# Antibody Fv design against a Ruminococcus Smr domain

This site on the Smr domain from Ruminococcus posed a problem of mixed chemistry. It combined strands bearing charged side chains, a partly hydrophobic helix face, and loops with exposed backbone groups. An antibody had to cover the nonpolar surface while compensating any polar groups it took out of water.

Target sequence: MYSRTIDLHGMTVAEARRAMLALLKSCPASVREIEVIHGSHSGQALLRYVRVELKHPRISRKILGLNNGVTILELK

Starting Fv: VH: QVQLVQSGAEVKKPGASVKVSCKAFGYTLTSYSMHWVRQAPGQGLEWVGWIQRDIDFTNYAQKFQGRVTMTRDTSISTAYMELSRLRSDDTAVYYCARSGHRGPYLVIWGQGTMVTVSS VL: DIQMTQSPSSVSASVGDRVTIACRASESIDKELNWYQQRPGKAPQLLIYAANKLQSGVPSRFSGSGSGTDFTLTINSLQPEDFATYYCQQYKKIPHTFGGGTKLEIK

Predicted starting complex, target first:
């Protein structure tokens, strides 16, 4: 099983959306996880975008692990 | 040993372009984001932009938008920054710098490449 | 763009002194701030990330604090090798801007 990692620090939500969609579109079927680094501060727009707003057919679930600055996207 | 080794100093005329290389040793180039930072003589540090790890997604500081391109060639473990339409105030040392694992804190720095733009 | 203002622009101190360097952001950056040391003629080196986390291999006499807009780097018991220029950098918003630097000189 292979994974990818992306760092969204400093992006606007619009930039993050473009980056996430590009990554999801380019991911081979063999990639089963994306580690998304977005920060953990309360009210941060990127955290809300990744955990709440981001939708894509390849995402089967979102894992809110021990680190609030990272979200794991499990892929189909 | 993890190391970034940059290309040698460049002297350019206004209006020309420069392409600085940054060769990575001791790690897989696409496993970390690569940043470019410049420093004019006697001045502070200035962030130019970055290229993302697993994808060729870039962000540039607005003042360089349209003049800078950041790329890499994974077959030779080398990142590049190309700056076009050079002017005298582009004279600076240009650094490549690798991010940390969990964020954009710059852990490994190249030795710097002096780019001098003079008429 | 987020402006990072460092103060003082330079400071003179003696070996053994305690020095505090300030960095102020033009808007809140939470704790998304790095500190770097640059010795003359050398590339910068990371000291502190996330406002207060010490990078591996950095002496414990360095510490960072702050959140929001006001941040400090403290160097306890200055050593000869600490005479350098120090930069803060925010990574809350692109471009990831640096402060103007604080030059620490031997008295």
């Amino acid at each position: 099983m292979y994974s990818r990692t992306i760092d969204l620090h400093g992006m606007t939500v619009a930039e993050a959306r473009r980056a996430m969609l590009a990554l999801l579109k380019s991911c081979p079927a063999s990639v089963r996880e994306i580690e998304v680094i977005h920060g953990s501060h309360s009210g941060q727009a990127l955290l809300r975008y990744v955990r709440v707003e981001l939708k894509h057919p390849r995402i089967s679930r979102k894992i809110l692990g021990l680190n609030n600055g990272v979200t794991i996207l499990e892929l189909k | 040993q993890v190391q970034l080794v940059q290309s040698g100093a460049e002297v350019k005329k206004p209006g020309a372009s420069v392409k600085v290389s940054c060769k990575a040793f001791g790690y897989t180039l696409t496993s970390y984001s690569m940043h470019w930072v410049r420093q004019a003589p006697g001045q502070g540090l200035e962030w130019v932009g970055w290229i993302q790890r697993d994808i060729d997604f870039t962000n540039y500081a607005q003042k360089f938008q349209g003049r800078v391109t950041m790329t890499r060639d994974t077959s030779i473990s080398t990142a590049y920054m190309e700056l076009s339409r050079l002017r005298s105030d582009d004279t600076a040392v240009y650094y490549c710098a690798r991010s940390g694992h969990r964020g954009p804190y710059l852990v490994i720095w190249g030795q710097g490449t002096m780019v001098t733009v003079s008429s | 763009d987020i402006q990072m203002t460092q103060s003082p622009s330079s400071v003179s101190a003696s070996v053994g002194d305690r020095v505090t360097i300030a960095c102020r952001a033009s808007e809140s950056i939470d704790k998304e701030l790095n500190w770097y040391q640059q010795r003359p003629g050398k590339a910068p080196q990371l000291l502190i990330y996330a406002a207060n986390k010490l990078q591996s291999g950095v002496p414990s006499r360095f510490s960072g604090s702050g959140s929001g807009t006001d941040f400090t780097l403290t160097i306890n018991s200055l050593q000869p090798e600490d005479f350098a220029t120090y930069y803060c950098q925010q990574y809350k918003k692109i471009p990831h801007t640096f402060g103007g630097g604080t030059k620490l000189e031997i008295k």

All structures and outcomes here were computed, so the binding effects, however reasonable, are predictions and not measurements. Numbering runs sequentially along each chain and follows no antibody scheme.

In the starting model, CDR-H2 lay along the target strand at Arg4 to Asp7 and reached the helix at Ala19 and Leu23. CDR-H3 met target His9 and Glu35, CDR-L3 covered the target loop from His9 to Met11, and CDR-L1 touched target His41. Each trial was made from the baseline, the best design up to that point, and compared with it.

1. Following light-chain Asp30 to Tyr and Tyr91 to Leu, the Fv was predicted to bind about as tightly as the baseline. In CDR-L1, Tyr30 kept the contact with target His41 and added Ser42. In CDR-L3, Leu91 only grazed target His9, against which the tyrosine had rested. Light-chain Glu32 gained a hydrogen bond to target Ser42, while heavy-chain Asn59 lost its bond to target Glu15. Gains and losses may have cancelled, and neither replacement was kept.

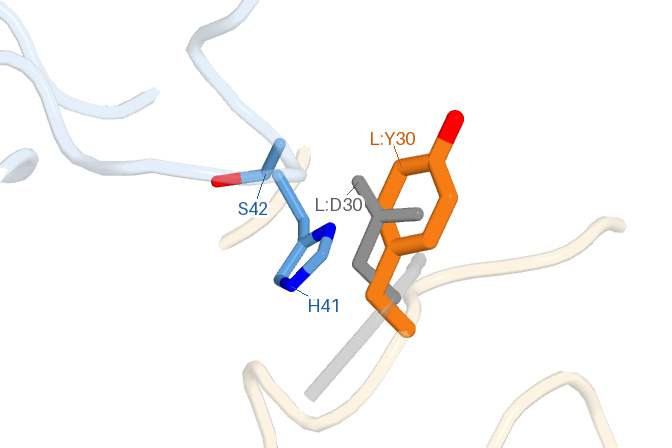
Light-chain Asp30 to Tyr is shown beside target His41 and Ser42, with the old side chain gray, the new one orange and target residues blue. In every panel, a dashed line is a polar contact in that particular model; the discussion ignores those that don't recur across predictions.

2. The replacements heavy-chain Asp54 to Tyr and Arg102 to Lys, with light-chain Lys31 to Gln and His96 to Ala, left predicted affinity about the same. Lys102 in CDR-H3 preserved the salt bridge to target Glu35 and also touched Ile37. Tyr54 in CDR-H2 gave up a hydrogen bond to the target Thr5 backbone but reached Leu23. Ala96 lost the histidine's hydrogen bond to the target His9 backbone, and position 31 made no lasting contact either way. Added nonpolar contact possibly offset the lost bonds. The baseline stood.

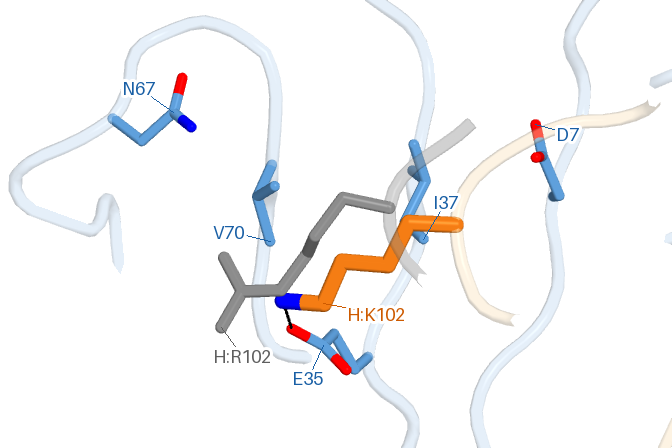
Heavy-chain Arg102 to Lys is shown with target Glu35, Ile37 and Val70.

3. After heavy-chain Asp54 to Thr and Pro104 to Arg, with light-chain Asp30 to Ala and Glu32 to Asp, the Fv showed a large loss in predicted affinity. The variant could not be placed reliably, so its contacts were unknown. Pro104 in CDR-H3 had rested against target His9, and exchanging a compact, rigid ring for a long, charged side chain may have disturbed that fit. The set was dropped.

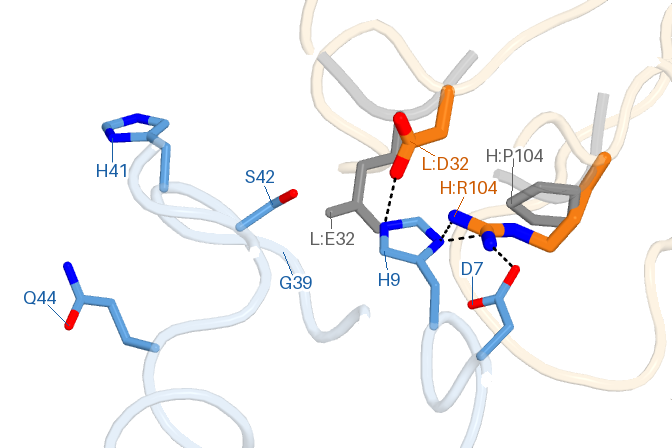
Heavy-chain Pro104 to Arg and light-chain Glu32 to Asp are shown with target His9, Gly39 and Ser42.

4. When heavy-chain Arg53 to Pro, Ile55 to Phe and His101 to Arg were applied with light-chain His96 to Phe, predicted binding went up sharply. Phe55 spanned target Ile6 and Leu23, where isoleucine had reached only Leu23. Phe96 traded the hydrogen bond to the target His9 backbone for packing against His9 and Gly10. Pro53 lost the contact with target Thr5, and position 101 stayed at the fringe of target Glu35 and Ile37. Surface burial by the phenyl rings was a plausible cause, although neither was tested alone. All four replacements entered the baseline.

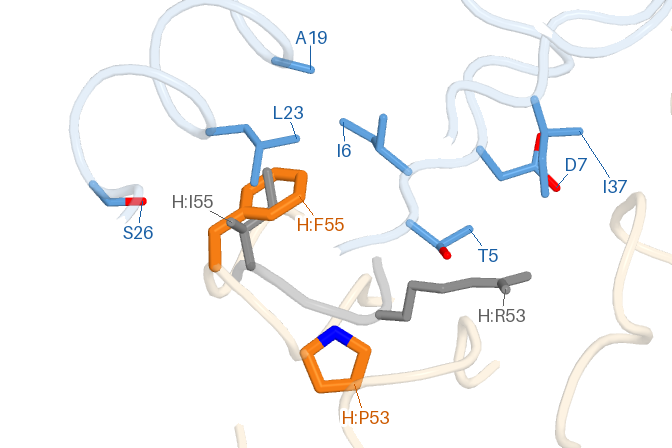
Heavy-chain Ile55 to Phe and Arg53 to Pro are shown with target Thr5, Ile6 and Leu23.

5. Following heavy-chain Arg101 to Thr and Pro104 to Thr, with light-chain Lys93 to Ile and Phe96 to His, the Fv was predicted to bind far less tightly. No dependable complex emerged. Positions 101 and 93 had been marginal, whereas Pro104 and Phe96 had both pressed against target His9, making their removal the likelier cause. Nothing was kept.

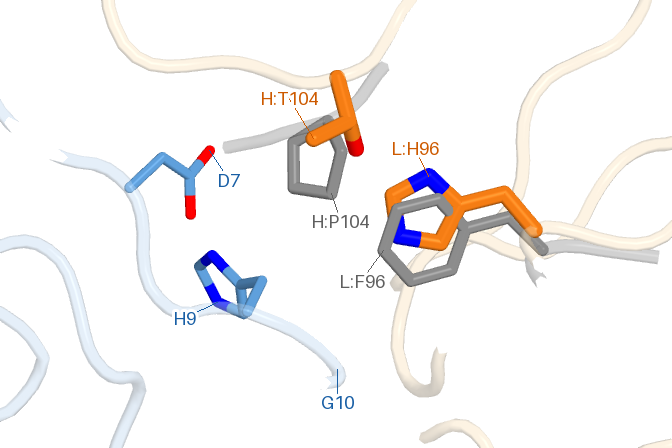
Light-chain Phe96 to His and heavy-chain Pro104 to Thr are shown with target Asp7, His9 and Gly10.

6. The replacements heavy-chain Phe57 to Leu and Pro104 to Ser, with light-chain Tyr91 to Val and Lys92 to Met, severely compromised predicted affinity. Leu57 held target Ala19 but lost Met11. Target His9, previously covered by the proline and tyrosine, was only brushed by Ser104 and had no stable contact with Val91. Met92 picked up target His41, apparently too little to offset the thinner packing. The baseline stood.

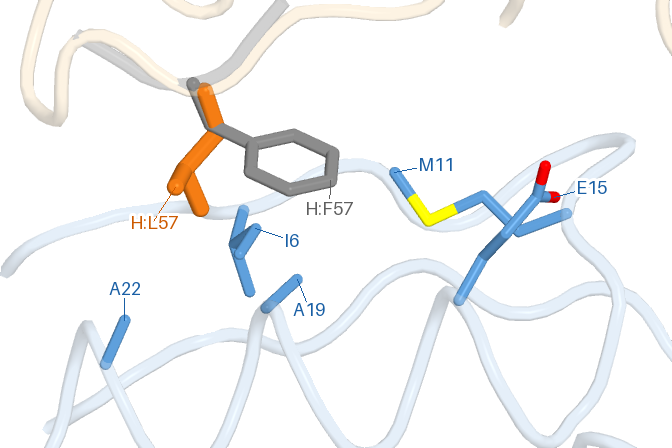
Heavy-chain Phe57 to Leu is shown with target Met11, Ala19 and Ala22.

7. After heavy-chain Asp54 to Lys and light-chain Tyr91 to Asn, the Fv showed a steep loss in computed affinity. Its placement was uncertain, but in the baseline Asp54 formed a salt bridge with target Arg4, which lysine would be expected to repel. Asparagine also removed the ring that had lain against target His9. Either could have contributed, and both were discarded.

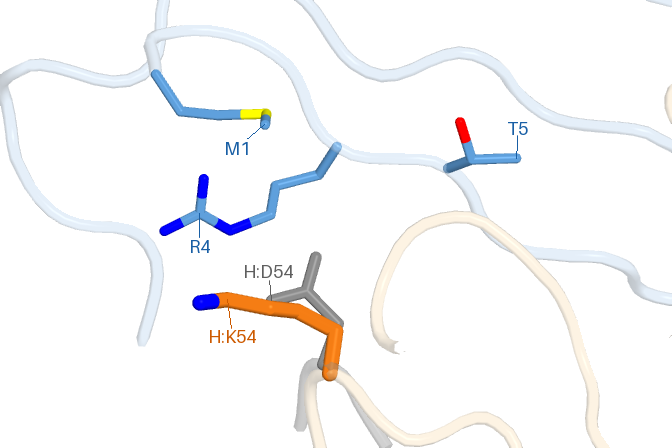
Heavy-chain Asp54 to Lys is shown with target Met1, Arg4 and Thr5.

8. When heavy-chain Phe55 to Lys and Arg102 to Met were applied with light-chain Glu32 to Gly and Tyr91 to His, predicted binding went down sharply. Lys55 lost contact with target Ile6 and Leu23, a hydrophobic patch ill suited to a charge. Gly32 gave up the hydrogen bond to target Ser42, and His91 bonded to that serine instead of covering target His9. Met102 kept target Val70 and added Asn67. Lost packing probably outweighed the new contacts, and the set was dropped.

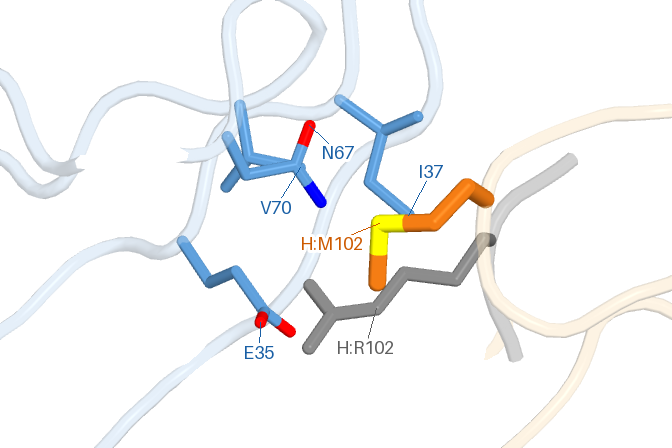
Heavy-chain Arg102 to Met is shown with target Glu35, Asn67 and Val70.

9. Following heavy-chain Gln52 to His, Phe55 to Leu and Arg102 to Met, with light-chain Lys92 to His, the Fv was predicted to bind much less tightly. With no trustworthy structure, only the old contacts offered clues. Gln52 had hydrogen-bonded to the target Asp7 backbone, Phe55 had bridged strand and helix, and Arg102 had touched target Val70. Any of these may have suffered. Nothing was carried forward.

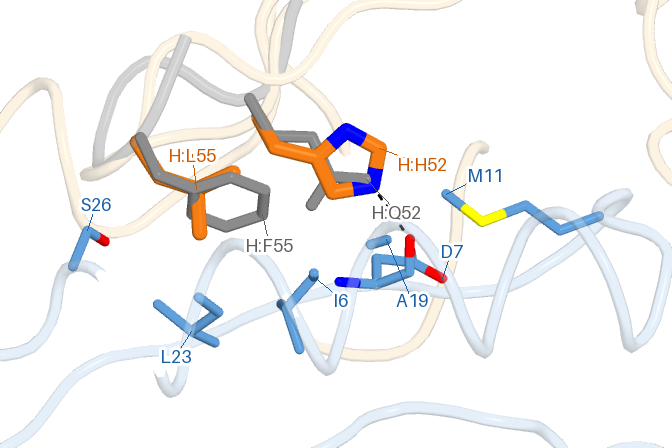
Heavy-chain Phe55 to Leu and Gln52 to His are shown with target Ile6, Asp7 and Leu23.

10. The replacements heavy-chain Pro104 to Tyr and light-chain Ile94 to Thr greatly reduced predicted affinity. The new contacts could not be determined. Tyrosine may have been too bulky for the proline's place beside target His9. Ile94 had lain against target Gly10 and formed a backbone-to-backbone hydrogen bond with it, so threonine could in principle keep the bond but offered less nonpolar surface. The baseline stood.

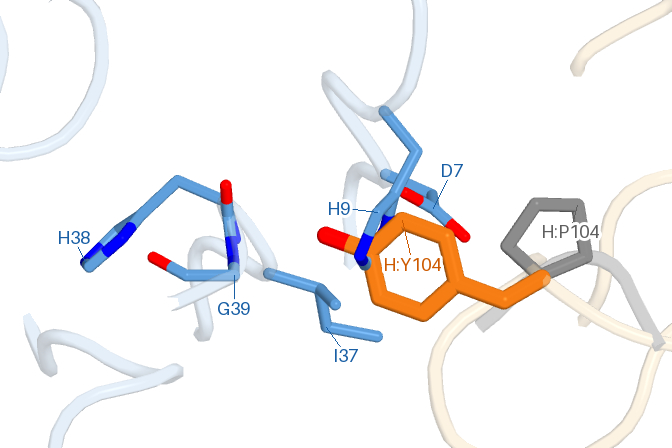
Heavy-chain Pro104 to Tyr is overlaid on the baseline pose, with target Asp7, His9 and Ile37.

11. After heavy-chain Gln52 to Tyr and light-chain Lys92 to Leu, the Fv showed a large loss in modelled affinity. Tyr52 retained the hydrogen bond to the target Asp7 backbone and added contact with Ile6. Position 92, previously peripheral, gained a backbone hydrogen bond with target Gly10, and heavy-chain Trp50 shifted from target Asp7 to Met11. These contacts did not explain the loss. Neither replacement was kept.

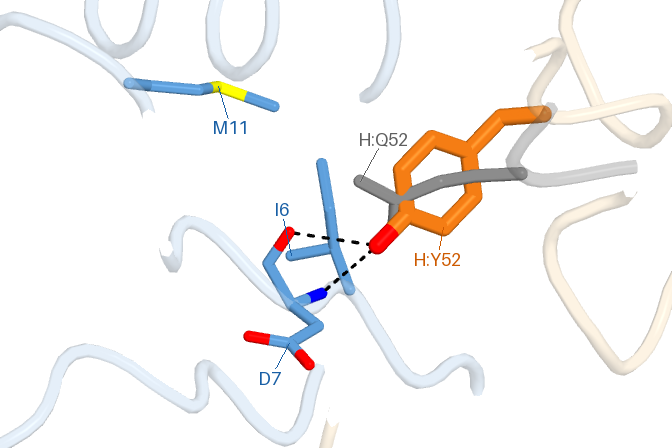
Heavy-chain Gln52 to Tyr is shown with target Ile6, Asp7 and Met11.

12. When heavy-chain Gln52 to Trp, Asp54 to Trp, Phe55 to Thr and Arg102 to Met were applied, predicted binding fell steeply. No reliable binding arrangement was found. The tryptophans may have crowded the target strand, where smaller polar residues had bonded to Asp7 and Arg4, and threonine was probably too short to span target Ile6 and Leu23. The set was discarded.

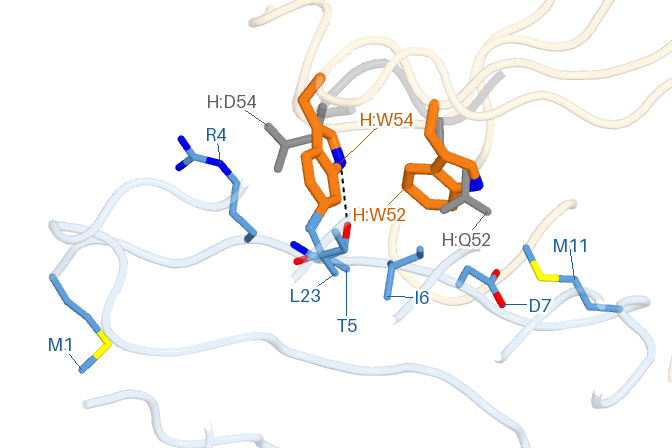
Heavy-chain Asp54 to Trp and Gln52 to Trp are shown with target Arg4, Thr5, Ile6 and Asp7.

13. Following heavy-chain Arg102 to Gln, with light-chain Tyr91 to Phe, Lys93 to Phe and Phe96 to Leu, the Fv was expected to bind far less tightly. Its position on the target was unresolved. Glutamine removed a positive charge near target Glu35 and Val70, while the CDR-L3 replacements altered the surface that had covered target His9 and Gly10. The effects could not be separated, and the baseline stood.

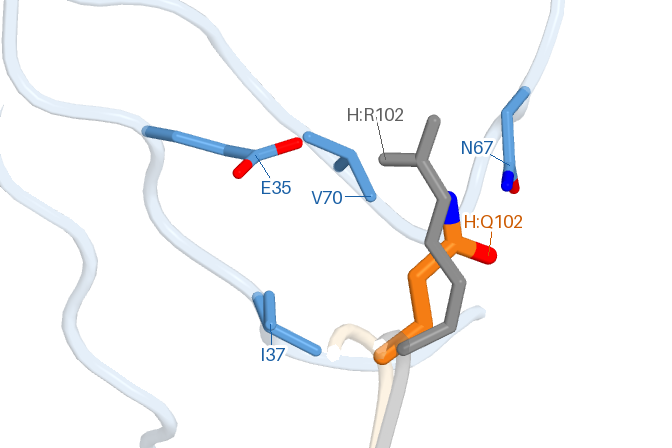
Heavy-chain Arg102 to Gln is overlaid on the baseline pose, with target Glu35, Ile37 and Val70.

14. The replacements heavy-chain Gln52 to Asn and Pro53 to Arg, with light-chain Asp30 to Ser and Glu32 to Asp, roughly preserved predicted affinity. Asn52 still hydrogen-bonded to the target Asp7 backbone, and Asp32 to target Ser42, suggesting that shorter side chains of the same chemistry sufficed. Arg53 added contact with target Thr5 and Ile6, and position 30 moved from target His41 to Ser42. With no net gain, none was kept.

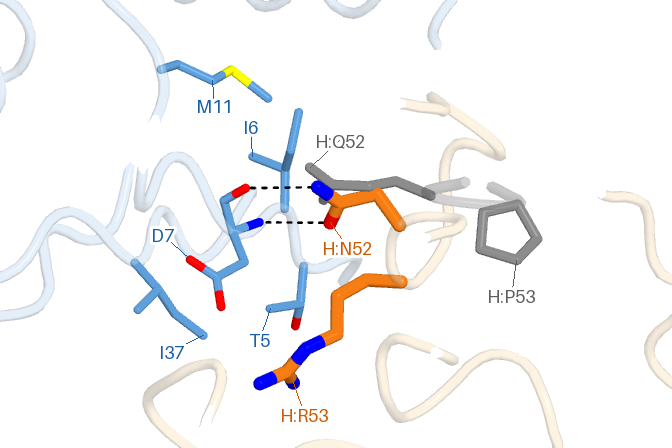
Heavy-chain Gln52 to Asn and Pro53 to Arg are shown with target Thr5, Ile6 and Asp7.

15. After heavy-chain Pro53 to Tyr and Phe57 to Tyr, the Fv showed a gain in predicted affinity over the baseline. Tyr53 lay across target Thr5 and Asp7, where proline had made no stable contact. Tyr57 kept target Ala19 and exchanged Met11 for Ala22, which heavy-chain Phe55 now also reached. A ring with a polar tip plausibly suited these partly polar surfaces, although neither replacement was isolated. Both entered the baseline.

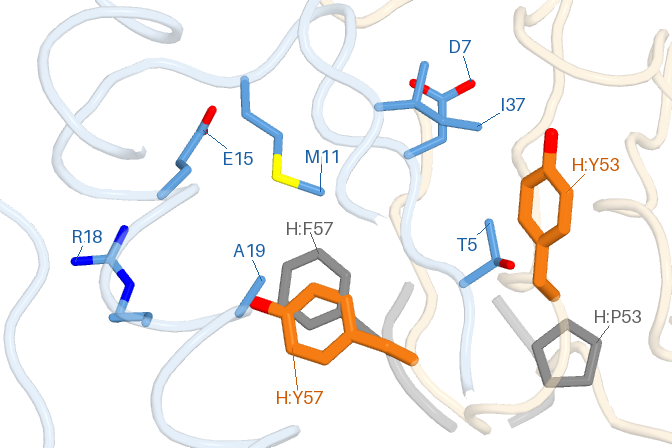
Heavy-chain Phe57 to Tyr and Pro53 to Tyr are shown with target Thr5, Asp7, Met11 and Ala19.

The best design came from trial 15 and was predicted to bind far better than the starting Fv, with a confidently modelled interface. It differed from the start by heavy-chain Arg53 to Tyr, Ile55 to Phe, Phe57 to Tyr and His101 to Arg, and light-chain His96 to Phe.

Final Fv: VH: QVQLVQSGAEVKKPGASVKVSCKAFGYTLTSYSMHWVRQAPGQGLEWVGWIQYDFDYTNYAQKFQGRVTMTRDTSISTAYMELSRLRSDDTAVYYCARSGRRGPYLVIWGQGTMVTVSS VL: DIQMTQSPSSVSASVGDRVTIACRASESIDKELNWYQQRPGKAPQLLIYAANKLQSGVPSRFSGSGSGTDFTLTINSLQPEDFATYYCQQYKKIPFTFGGGTKLEIK

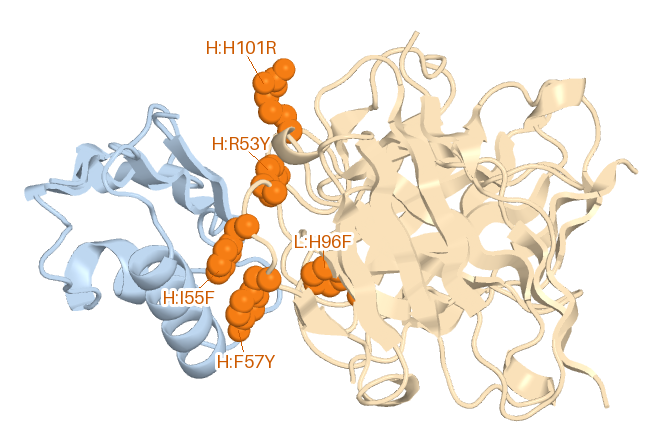
The whole final complex is shown with the target pale blue, the Fv pale orange and the side chains that differ from the start as orange spheres.

Because replacements always came in groups, the preferences at single positions remained inferences. The predictions favored aromatic cover in two regions: heavy-chain Tyr53, Phe55 and Tyr57 over the target strand and helix, and light-chain Phe96 over target His9 and Gly10. Heavy-chain Pro104 and light-chain Tyr91 and Ile94 completed the packing around that loop, although leucine was tolerated at position 91 in one combination.

Around these regions, the predictions favored matched polar groups: an amide at heavy-chain 52 for the target Asp7 backbone, a positive charge at heavy-chain 102 near target Glu35, and an acid at light-chain 32 for target Ser42. Heavy-chain Asp54 suited target Arg4, though tyrosine was tolerated there once. The changes to avoid, on these predictions, were replacing heavy-chain Pro104, removing the phenyl ring at heavy-chain 55 or light-chain 96, neutralizing heavy-chain 102, and placing a ring at heavy-chain 52 or a positive charge at heavy-chain 54.